Student: The target is a serine hydrolase family protein from Cryobacterium frigoriphilum.

Target sequence: MKTSTTLDDAHSIRRVVIVPGYGAAPASHWFPWLREALAESGIEAIVVELPTPNDPQTSAWQSAVRAALGTPHESTWVVTHSLGGITALRVLAAITGEWRLGGLVLVAGFTGPLAALPTLDEYLTADVDVERLAPNIGVRVLIRSDNDVFVPPLASEQLAHRLDAEIAIQPGAGHFLAEDGVTALPLVLDVLRLQLR

Starting nanobody, numbered sequentially along its chain: QVQLVESGGGLVQAGGSLRLSCAASGSFGNVYIMGWYRQAPGKQRELVATIITGIGTEYADSVKGRFTISRDNAKNTVYLQMNSLKPEDTAVYYCRHLVRIGGTYGDYWGQGTQVTVSS

Backbone model:
């Protein structure tokens, strides 16, 4: 009889910070499902409430994420959706001193402008040195679908390459919205539980 | 590129048994997770049973002792033996495989098979 390696290993997950994207709230999409699933395993999960979700403001969004993240630890994981990805990366990049993060899961992540969403161009202009972050993050996974109408596969794959992240594909998930039928996302939970690398 | 086809669903009286099969086809690498999920009307999809390669099996509390997951690697097939069925087990049952293909992970799901348990 085998036990899960993630549950019996030296590195346990104690808390997860969930960072939504453009236009989303803590009750959106799969975020409540993930919070409940983690709570069943004794893992604290916080879904960040981003101010003015339809009008992203760099300083305000980073402040909200930084407050929820606190001091990252190897037992801390961050799960992001869409625009929340670059937001979390910016917060991590701004940390001074030594830090560790147990893992980072980027669902439909990207860092550059999207032709389908030009209203985000201004938010996306600030550079972030993604490559510098990888050594501080234990497990790095980007999840994409094969039919996202907003984020081209290349945009997500370029981010995964820069972050030296594993790529996992969820066919048919669109942009991972409730409107795409995505109100649960077991793949994220498996990445966390098994620490897929 | 990977297709999952479930079979074995149907109507059964409470206390009865069914065996679900899920055949996988296509070109793929290692299968990391083979599993069964279910979704009843108006509810979210929930885990029933999984085999996690190199780790073991896991069951939802509601099915422990009644359901058994197994696999036949030669046939690329995973099974769910369901005994002592209850009306609460009524749902669409989905097969799921998490595989590694060409340096990425792929999370594949079947179309689902209906299981209906009458009292």
């Amino acid at each position: 009889m085998k036990t899960s390696t993630t549950l019996d290993d030296a590195h346990s997950i104690r808390r997860v910070v969930i960072v939504p994207g453009y236009g989303a709230a803590p009750a959106s999409h799969w975020f409540p499902w993930l919070r409940e699933a983690l709570a069943e395993s004794g893992i604290e999960a916080i879904v960040v409430e981003l101010p003015t979700p339809n009008d992203p403001q760099t300083s305000a969004w980073q402040s909200a994420v930084r407050a929820a993240l606190g001091t990252p630890h190897e037992s801390t994981w961050v799960v992001t959706h869409s625009l929340g990805g670059i937001t979390a990366l910016r917060v991590l990049a701004a940390i001074t001193g030594e830090w560790r993060l147990g893992g980072l899961v980027l669902v439909a992540g990207f860092t550059g402008p999207l032709a389908a969403l030009p209203t985000l161009d201004e938010y996306l202009t600030a550079d972030v040195d993604v490559e510098r972050l990888a050594p501080n993050i234990g497990v790095r996974v980007l999840i994409r679908s094969d039919n996202d109408v907003f984020v081209p596969p290349l945009a997500s794959e370029q981010l995964a390459h820069r972050l030296d992240a594993e790529i996992a594909i969820q066919p048919g998930a669109g942009h991972f919205l409730a409107e795409d039928g995505v109100t649960a996302l077991p793949l994220v939970l498996d990445v966390l539980r098994l620490q897929l690398r | 590129q990977v297709q999952l086809v479930e079979s074995g669903g149907g109507l059964v009286q409470a206390g009865g048994s069914l065996r679900l099969s899920c055949a996988a086809s296509g070109s793929f690498g290692n299968v990391y997770i083979m599993g069964w999920y279910r979704q009843a009307p108006g509810k979210q999809r929930e885990l029933v049973a999984t085999i996690i390669t190199g780790i073991g099996t896991e069951y939802a509390d509601s099915v422990k002792g009644r359901f058994t997951i197994s696999r036949d690697n030669a046939k690329n097939t995973v099974y769910l033996q369901m005994n002592s069925l209850k009306p609460e087990d009524t749902a669409v049952y989905y097969c799921r495989h998490l595989v590694r293909i060409g340096g990425t992970y792929g999370d594949y799901w079947g179309q689902g098979t209906q299981v209906t348990v009458s009292s």

Tutor: All structures here are predicted, and every binding outcome is computed from them rather than measured.

Student: What happens when the binder takes isoleucine 55 to proline and glutamate 58 to aspartate?

Tutor: Both sit in CDR2. Ile55 grazes target Thr3, Ser4, Thr5 and Leu194, while Glu58 forms a salt bridge with target Arg193. Predicted affinity is much lower, so the starting design remains the incumbent. No reliable binding position emerges. Proline may constrain the loop and aspartate has less reach, but their effects cannot be separated.

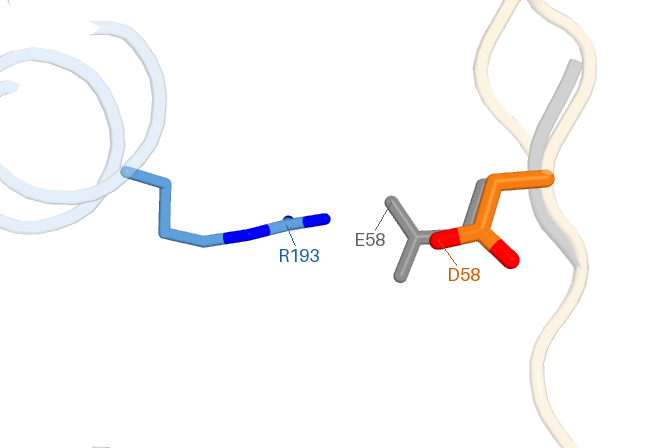
Glutamate 58 to aspartate, overlaid on the earlier pose near Arg193, with the old side chain gray, the new one orange and the target blue. These views use one predicted model apiece and draw its polar contacts as dashes; a bond that most other predictions lack is treated as absent in the text.

Student: What about glycine 54 to tyrosine, isoleucine 55 to proline and glutamate 58 to tyrosine?

Tutor: Gly54 has no stable target contact, Ile55 only light ones, and Glu58 pairs with target Arg193. This is a large predicted loss, with the binder's placement uncertain. Losing the charge or stiffening CDR2 could contribute.

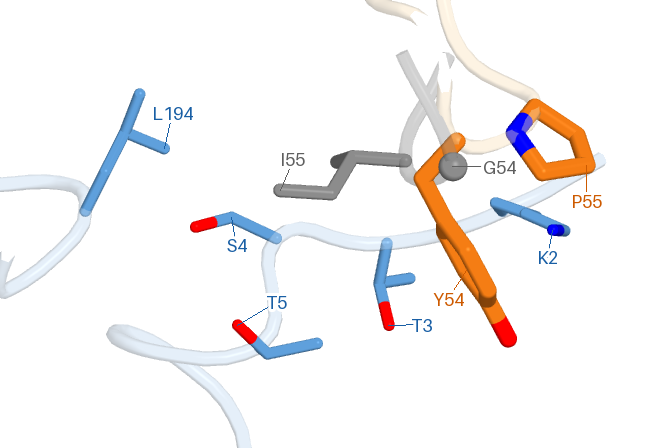
Glycine 54 to tyrosine and isoleucine 55 to proline, overlaid near target Lys2 through Thr5 and Leu194.

Student: And isoleucine 55 to threonine alone?

Tutor: Ile55 brushes the target's N-terminal segment and Leu194. The mutation is expected to help, and this design becomes the incumbent. Thr55 makes no lasting contact, so contacts do not explain the gain. A smaller, polar side chain may suit a position with little to pack against.

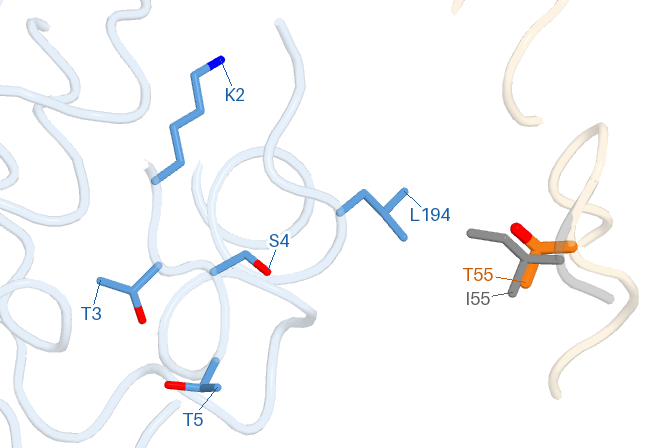
Isoleucine 55 to threonine beside target Lys2 through Thr5 and Leu194.

Student: In CDR3, how do arginine 100 to glutamate and tyrosine 105 to isoleucine fare?

Tutor: Arg100 forms a salt bridge with target Glu166 and a hydrogen bond to the target's Arg197 backbone. Tyr105 pairs backbone to backbone with target strand residues Ile167 and Ile169, and rests against Ala168 and Leu196. Predicted affinity falls sharply, and no dependable complex appears. Glutamate may repel Glu166, and isoleucine may fill the ring's space poorly.

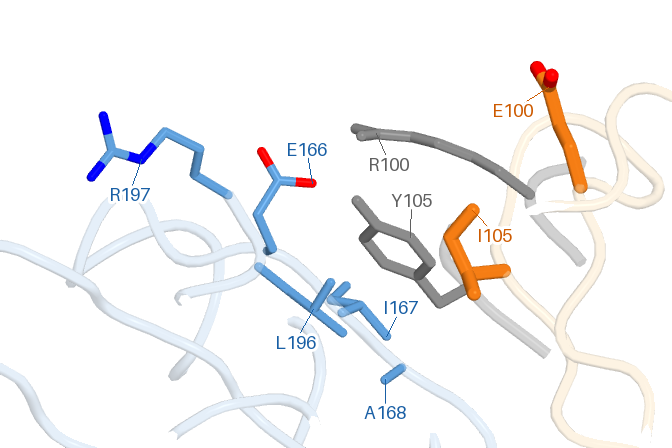
Tyrosine 105 to isoleucine and arginine 100 to glutamate, overlaid near target Glu166, Ala168 and Leu196.

Student: Suppose glutamate 58 to aspartate comes with threonine 104 to serine.

Tutor: Glu58 pairs with target Arg193, and Thr104 in CDR3 lies against target Ile167 and Ile169. The combination is expected to hurt. Asp58 keeps the salt bridge, but Ser104 touches only Ile167. Binder Tyr32 also loses target Leu196, while Tyr105 gains target Glu166. Losing threonine's methyl group may weaken packing, though neither mutation is isolated.

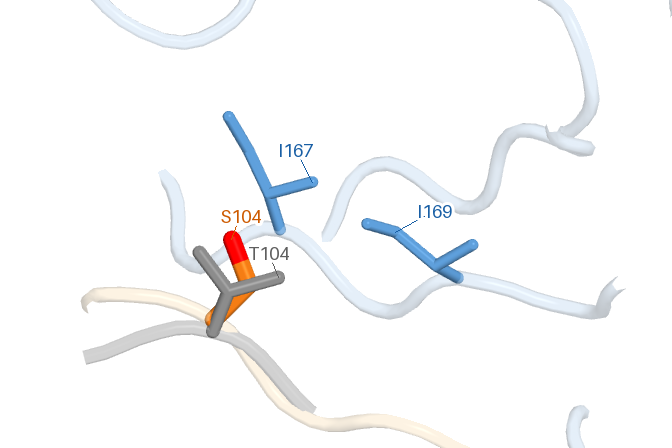
Threonine 104 to serine beside target Ile167 and Ile169.

Student: What of tyrosine 105 to valine with aspartate 107 to isoleucine?

Tutor: Tyr105 lies along the target strand, touching Ala168 and Leu196. Asp107 shares a backbone hydrogen bond with target Ile169, hydrogen bonds to Gln170, and presses against Gln170 and Leu187. The predicted loss is large, leaving no trustworthy arrangement to inspect. Both replacements generally suit strands, so lost side-chain interactions seem a likelier cause than backbone preference.

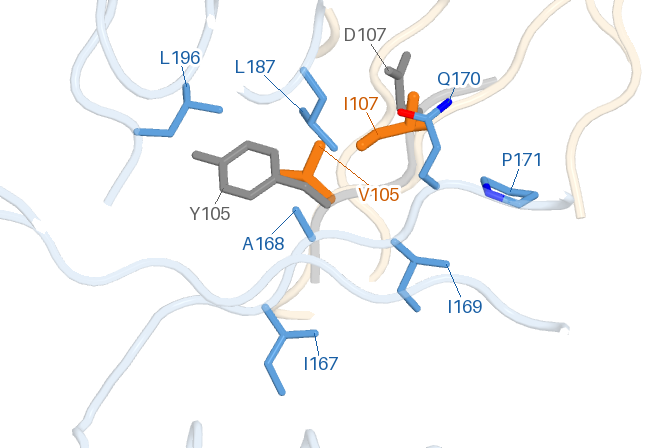
Tyrosine 105 to valine and aspartate 107 to isoleucine, overlaid near target Ile167 through Pro171, Leu187 and Leu196.

Student: What does glutamate 58 to aspartate do by itself?

Tutor: It shortens the side chain that reaches target Arg193. Predicted affinity is far lower, and the binder has no clear placement. Reach may matter, but aspartate keeps that bridge alongside Ser104, so length cannot be the whole explanation.

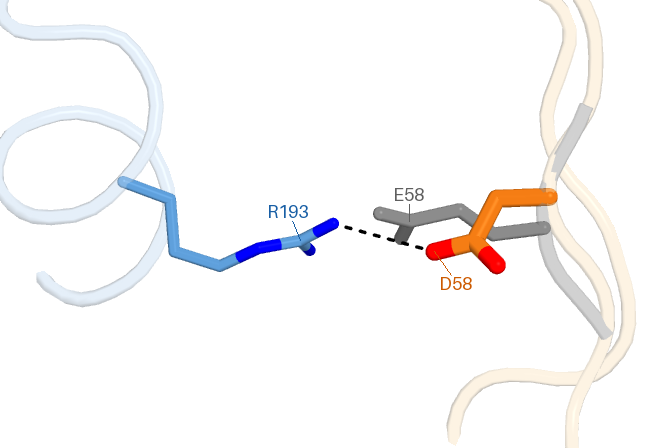
Glutamate 58 to aspartate beside target Arg193.

Student: And aspartate 107 to glutamine alone?

Tutor: Asp107 contacts target Ile169, Gln170 and Leu187. The mutation is expected to hurt badly, with no convincing complex. Glutamine can still hydrogen bond, but its extra length may fit poorly where the two backbones meet.

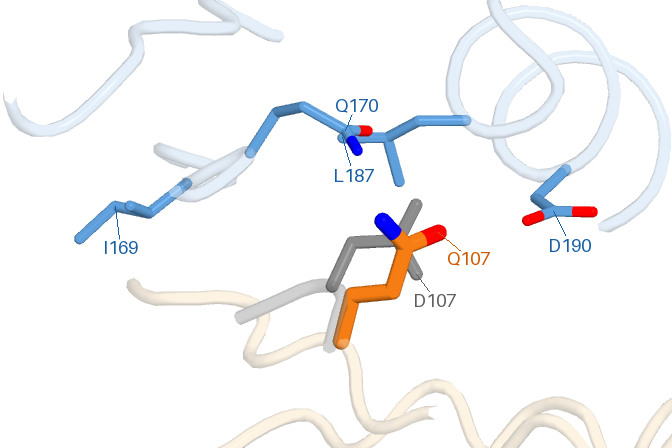
Aspartate 107 to glutamine among target Ile169, Gln170, Leu187 and Asp190.

Student: How about isoleucine 52 to glycine with arginine 100 to histidine?

Tutor: Ile52 in CDR2 leans on Leu194 in a target helix, and Arg100 engages target Glu166 and Arg197. This brings a large predicted loss and an unresolved binding position. Glycine removes a packing side chain, while histidine is shorter than arginine and mostly neutral. Either might be responsible.

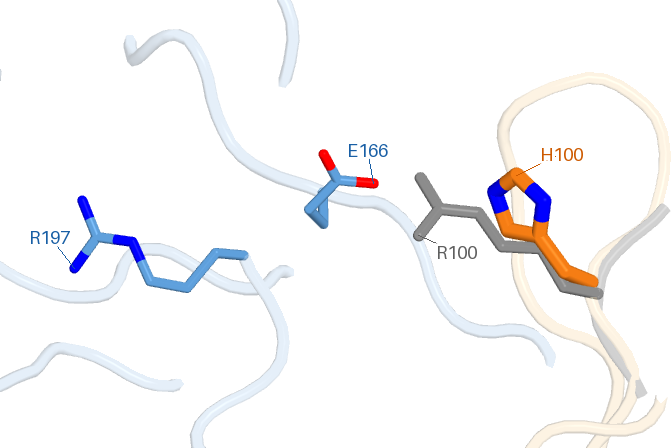
Arginine 100 to histidine beside target Glu166 and Arg197.

Student: What follows from threonine 57 to isoleucine, glutamate 58 to aspartate and arginine 100 to tyrosine?

Tutor: Thr57 in CDR2 has no regular target partner, whereas Glu58 and Arg100 pair with target Arg193 and Glu166. Predicted affinity is much lower, and the new contacts cannot be read reliably. Disturbing both salt bridges may be more than this incumbent tolerates, though Ile57 could contribute too.

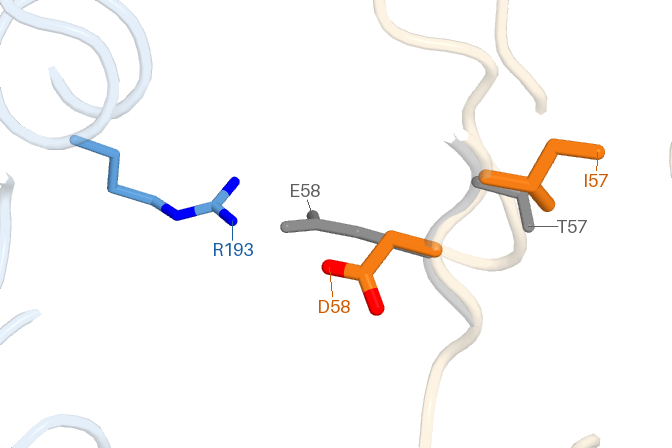
Glutamate 58 to aspartate and threonine 57 to isoleucine, overlaid near target Arg193.

Student: Take isoleucine 33 to valine, glycine 103 to tyrosine and tyrosine 108 to serine. What then?

Tutor: Ile33 in CDR1 meets target Asp190 and Leu194. In CDR3, Gly103 skims target Glu166 and Tyr108 covers target Pro171. The set is expected to hurt greatly, and the docking is uncertain. Trimming two packing residues could be costly, as could a bulky ring in place of flexible glycine.

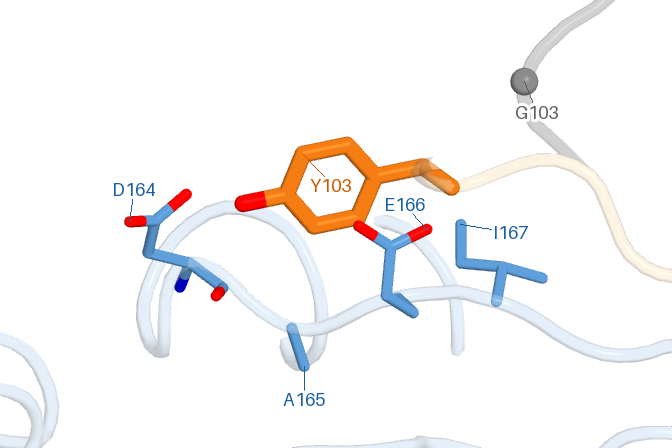
Glycine 103 to tyrosine, overlaid near target Asp164 through Ile167.

Student: And arginine 100 to methionine with aspartate 107 to asparagine?

Tutor: Arg100 pairs with target Glu166, while Asp107 hydrogen bonds to target Ile169 and Gln170. The predicted loss is large, without a settled complex. Both replacements roughly preserve shape but remove charge, which suggests that altered polar interactions matter in this setting.

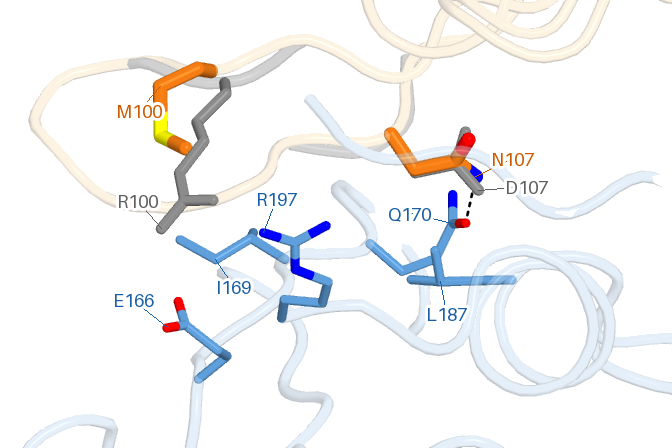
Aspartate 107 to asparagine and arginine 100 to methionine near target Glu166, Ile169 and Gln170.

Student: What about arginine 96 to serine?

Tutor: Arg96, at the base of CDR3, forms a salt bridge with Asp190 on the target helix. Predicted affinity drops steeply, and no credible placement remains. Serine has neither the reach nor the charge, and as this is a lone mutation, the bridge is probably an anchor.

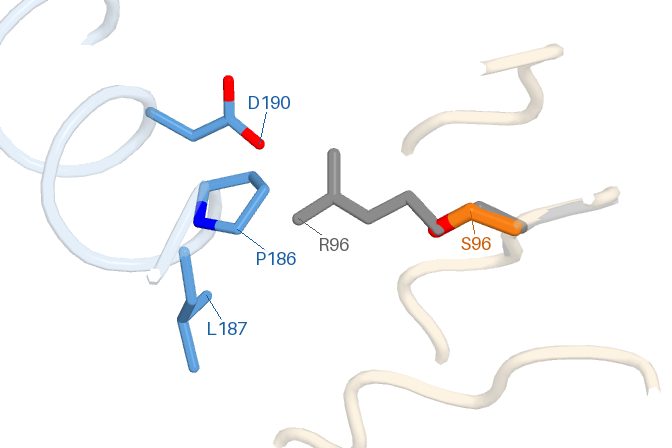
Arginine 96 to serine, overlaid near target Pro186, Leu187 and Asp190.

Student: How do isoleucine 52 to threonine and threonine 104 to tyrosine fare?

Tutor: Ile52 touches target Leu194, and Thr104 touches target Ile167 and Ile169. Predicted affinity is higher, so both mutations join Thr55 in the incumbent. Those contacts persist, and Tyr104 adds a hydrogen bond to target Glu157. Binder Tyr105 gains packing with target Glu166 and a hydrogen bond to the Arg197 backbone, while binder Tyr32 loses target Leu196. The new ring plausibly covers the isoleucines while its hydroxyl reaches the acid, although Thr52 may share the credit.

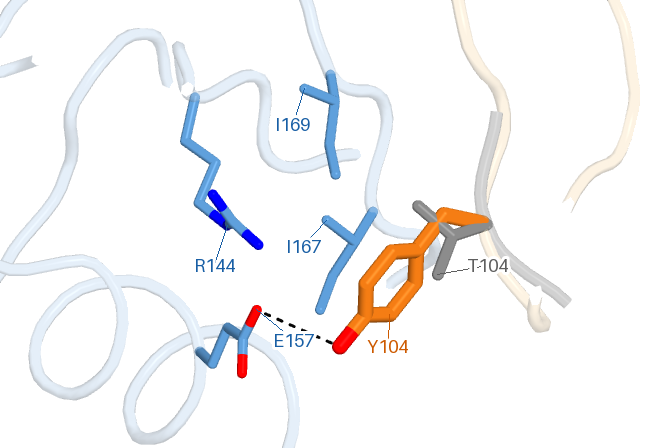
Threonine 104 to tyrosine among target Arg144, Glu157, Ile167 and Ile169.

Student: What happens with glycine 106 to valine and aspartate 107 to valine?

Tutor: Gly106 in CDR3 hardly reaches target Ile169. Asp107 bonds to that residue's backbone and lies against target Gln170 and Leu187. The pair gives a predicted gain and is carried forward. Val106 meets target Pro171, and Val107 keeps the backbone bond and Leu187. Binder Thr52 and Tyr104 gain packing with target Thr5 and Glu157, respectively, while Tyr108 loses Pro171 and Tyr105 loses its Arg197 bond. Compact, strand-favoring valines may suit this largely nonpolar patch. The earlier design with Ile107 has a larger side chain there and also lacks Tyr105.

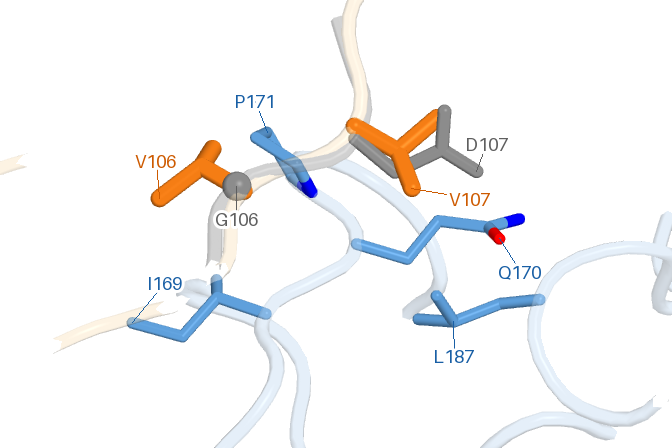
Aspartate 107 to valine and glycine 106 to valine beside target Ile169, Gln170, Pro171 and Leu187.

Student: And threonine 53 to tyrosine, valine 106 to phenylalanine and valine 107 to aspartate?

Tutor: Thr53 in CDR2 has no consistent contact, and the valines touch target Pro171 and Leu187. This is expected to hurt considerably. The binder shifts, with Phe106 against target Ile169 and Asp107 keeping the backbone bond but trading Leu187 for Gln170. Tyr53 finds no partner. Binder Gln44 and Tyr108 pick up target Trp33 and Pro171, while Thr52 loses target Thr5. Disrupted packing at the valine positions is a plausible cause.

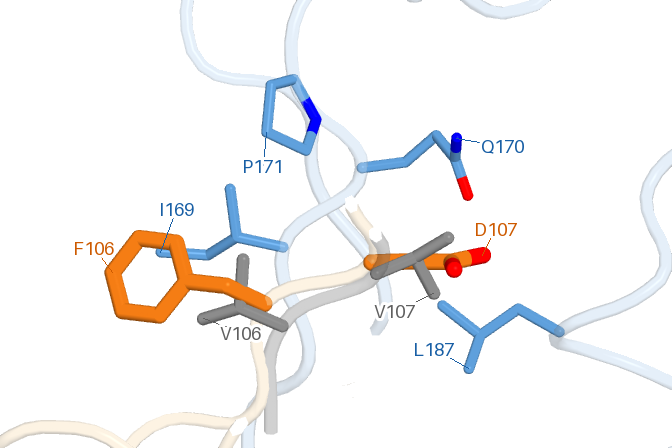
Valine 107 to aspartate and valine 106 to phenylalanine beside target Ile169, Gln170, Pro171 and Leu187.

Student: What about leucine 98 to isoleucine with tyrosine 104 to asparagine?

Tutor: Leu98 in CDR3 rests on target Asp190, and Tyr104 engages target Glu157, Ile167 and Ile169. Predicted affinity is far lower. In a shifted complex, Ile98 meets target Leu196, and Asn104 keeps the isoleucines but loses Glu157. Binder Gln44 gains target Trp33, but Ile33, Thr52 and Glu58 lose target Asp190, Thr5 and Arg193, respectively. Asparagine seems too short for Glu157, and different branching at 98 may disturb the fit against the helix.

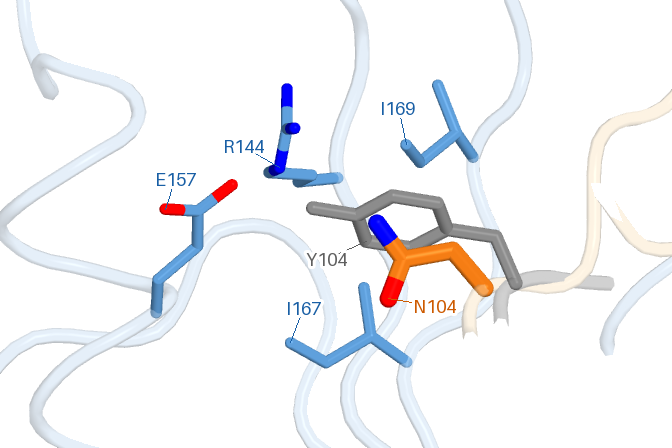
Tyrosine 104 to asparagine among target Arg144, Glu157, Ile167 and Ile169.

Student: How do threonine 53 to isoleucine, glutamate 58 to aspartate and arginine 100 to tyrosine fare?

Tutor: Thr53 lacks a stable partner. Glu58 pairs with target Arg193, touches Thr6 and bonds to the Leu7 backbone, while Arg100 pairs with target Glu166. The combination is expected to help and becomes the incumbent. Neither Ile53 nor Tyr100 holds a target contact, and Asp58 only grazes Arg193. Binder Thr50 now hydrogen bonds to that arginine, while Thr52 loses target Thr5. These contacts do not readily explain the gain. The same mutations at 58 and 100 accompany a large predicted loss with Ile57, so perhaps the remodelled CDR3 makes both bridges dispensable, or Ile53 helps indirectly.

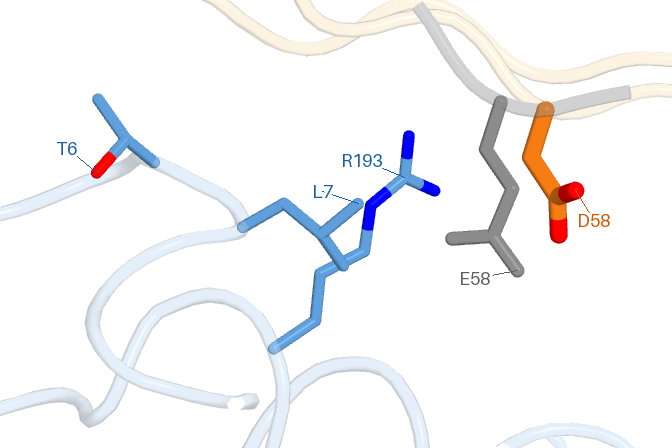
Glutamate 58 to aspartate near target Thr6, Leu7 and Arg193.

Student: Which design comes out best overall?

Tutor: This last incumbent, which carries Thr52, Ile53, Thr55, Asp58, Tyr100, Tyr104, Val106 and Val107. Its predicted affinity is far higher than the starting design's, and its interface is modelled with confidence.

Final sequence: QVQLVESGGGLVQAGGSLRLSCAASGSFGNVYIMGWYRQAPGKQRELVATITIGTGTDYADSVKGRFTISRDNAKNTVYLQMNSLKPEDTAVYYCRHLVYIGGYYVVYWGQGTQVTVSS

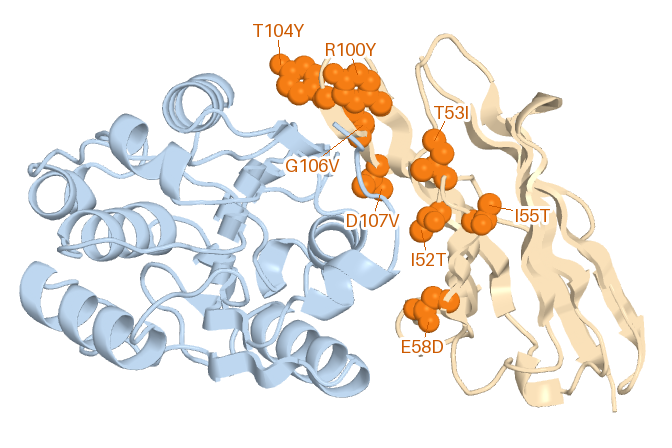
The whole final complex, with the target pale blue, the binder pale orange and side chains that differ from the start as orange spheres.

Student: So what does this target want from a binder?

Tutor: The predictions favor a CDR3 that pairs with the target strand at Ile167 and Ile169, using the backbone of binder positions 105 and 107. They favor tyrosine at 104 to reach target Glu157, tyrosine at 105 over target Ala168 and Leu196, and valines together at 106 and 107 against target Pro171 and Leu187.

Along the target helix, they favor binder Arg96 paired with Asp190, surrounded by nonpolar packing from binder Ile33, Tyr37 and Leu98. Binder Thr50 and the Gly56 backbone hydrogen bond to target Arg193, and Thr52 rests against target Arg193 and Leu194.

They argue against serine at 96 and glutamine at 107. Proline at 55, phenylalanine at 106 and smaller residues at 104 or 105 also look unfavorable, though only combined mutations support that. The salt bridges from binder positions 58 and 100 depend on context, and appear safer to give up once the packing along the strand is strengthened.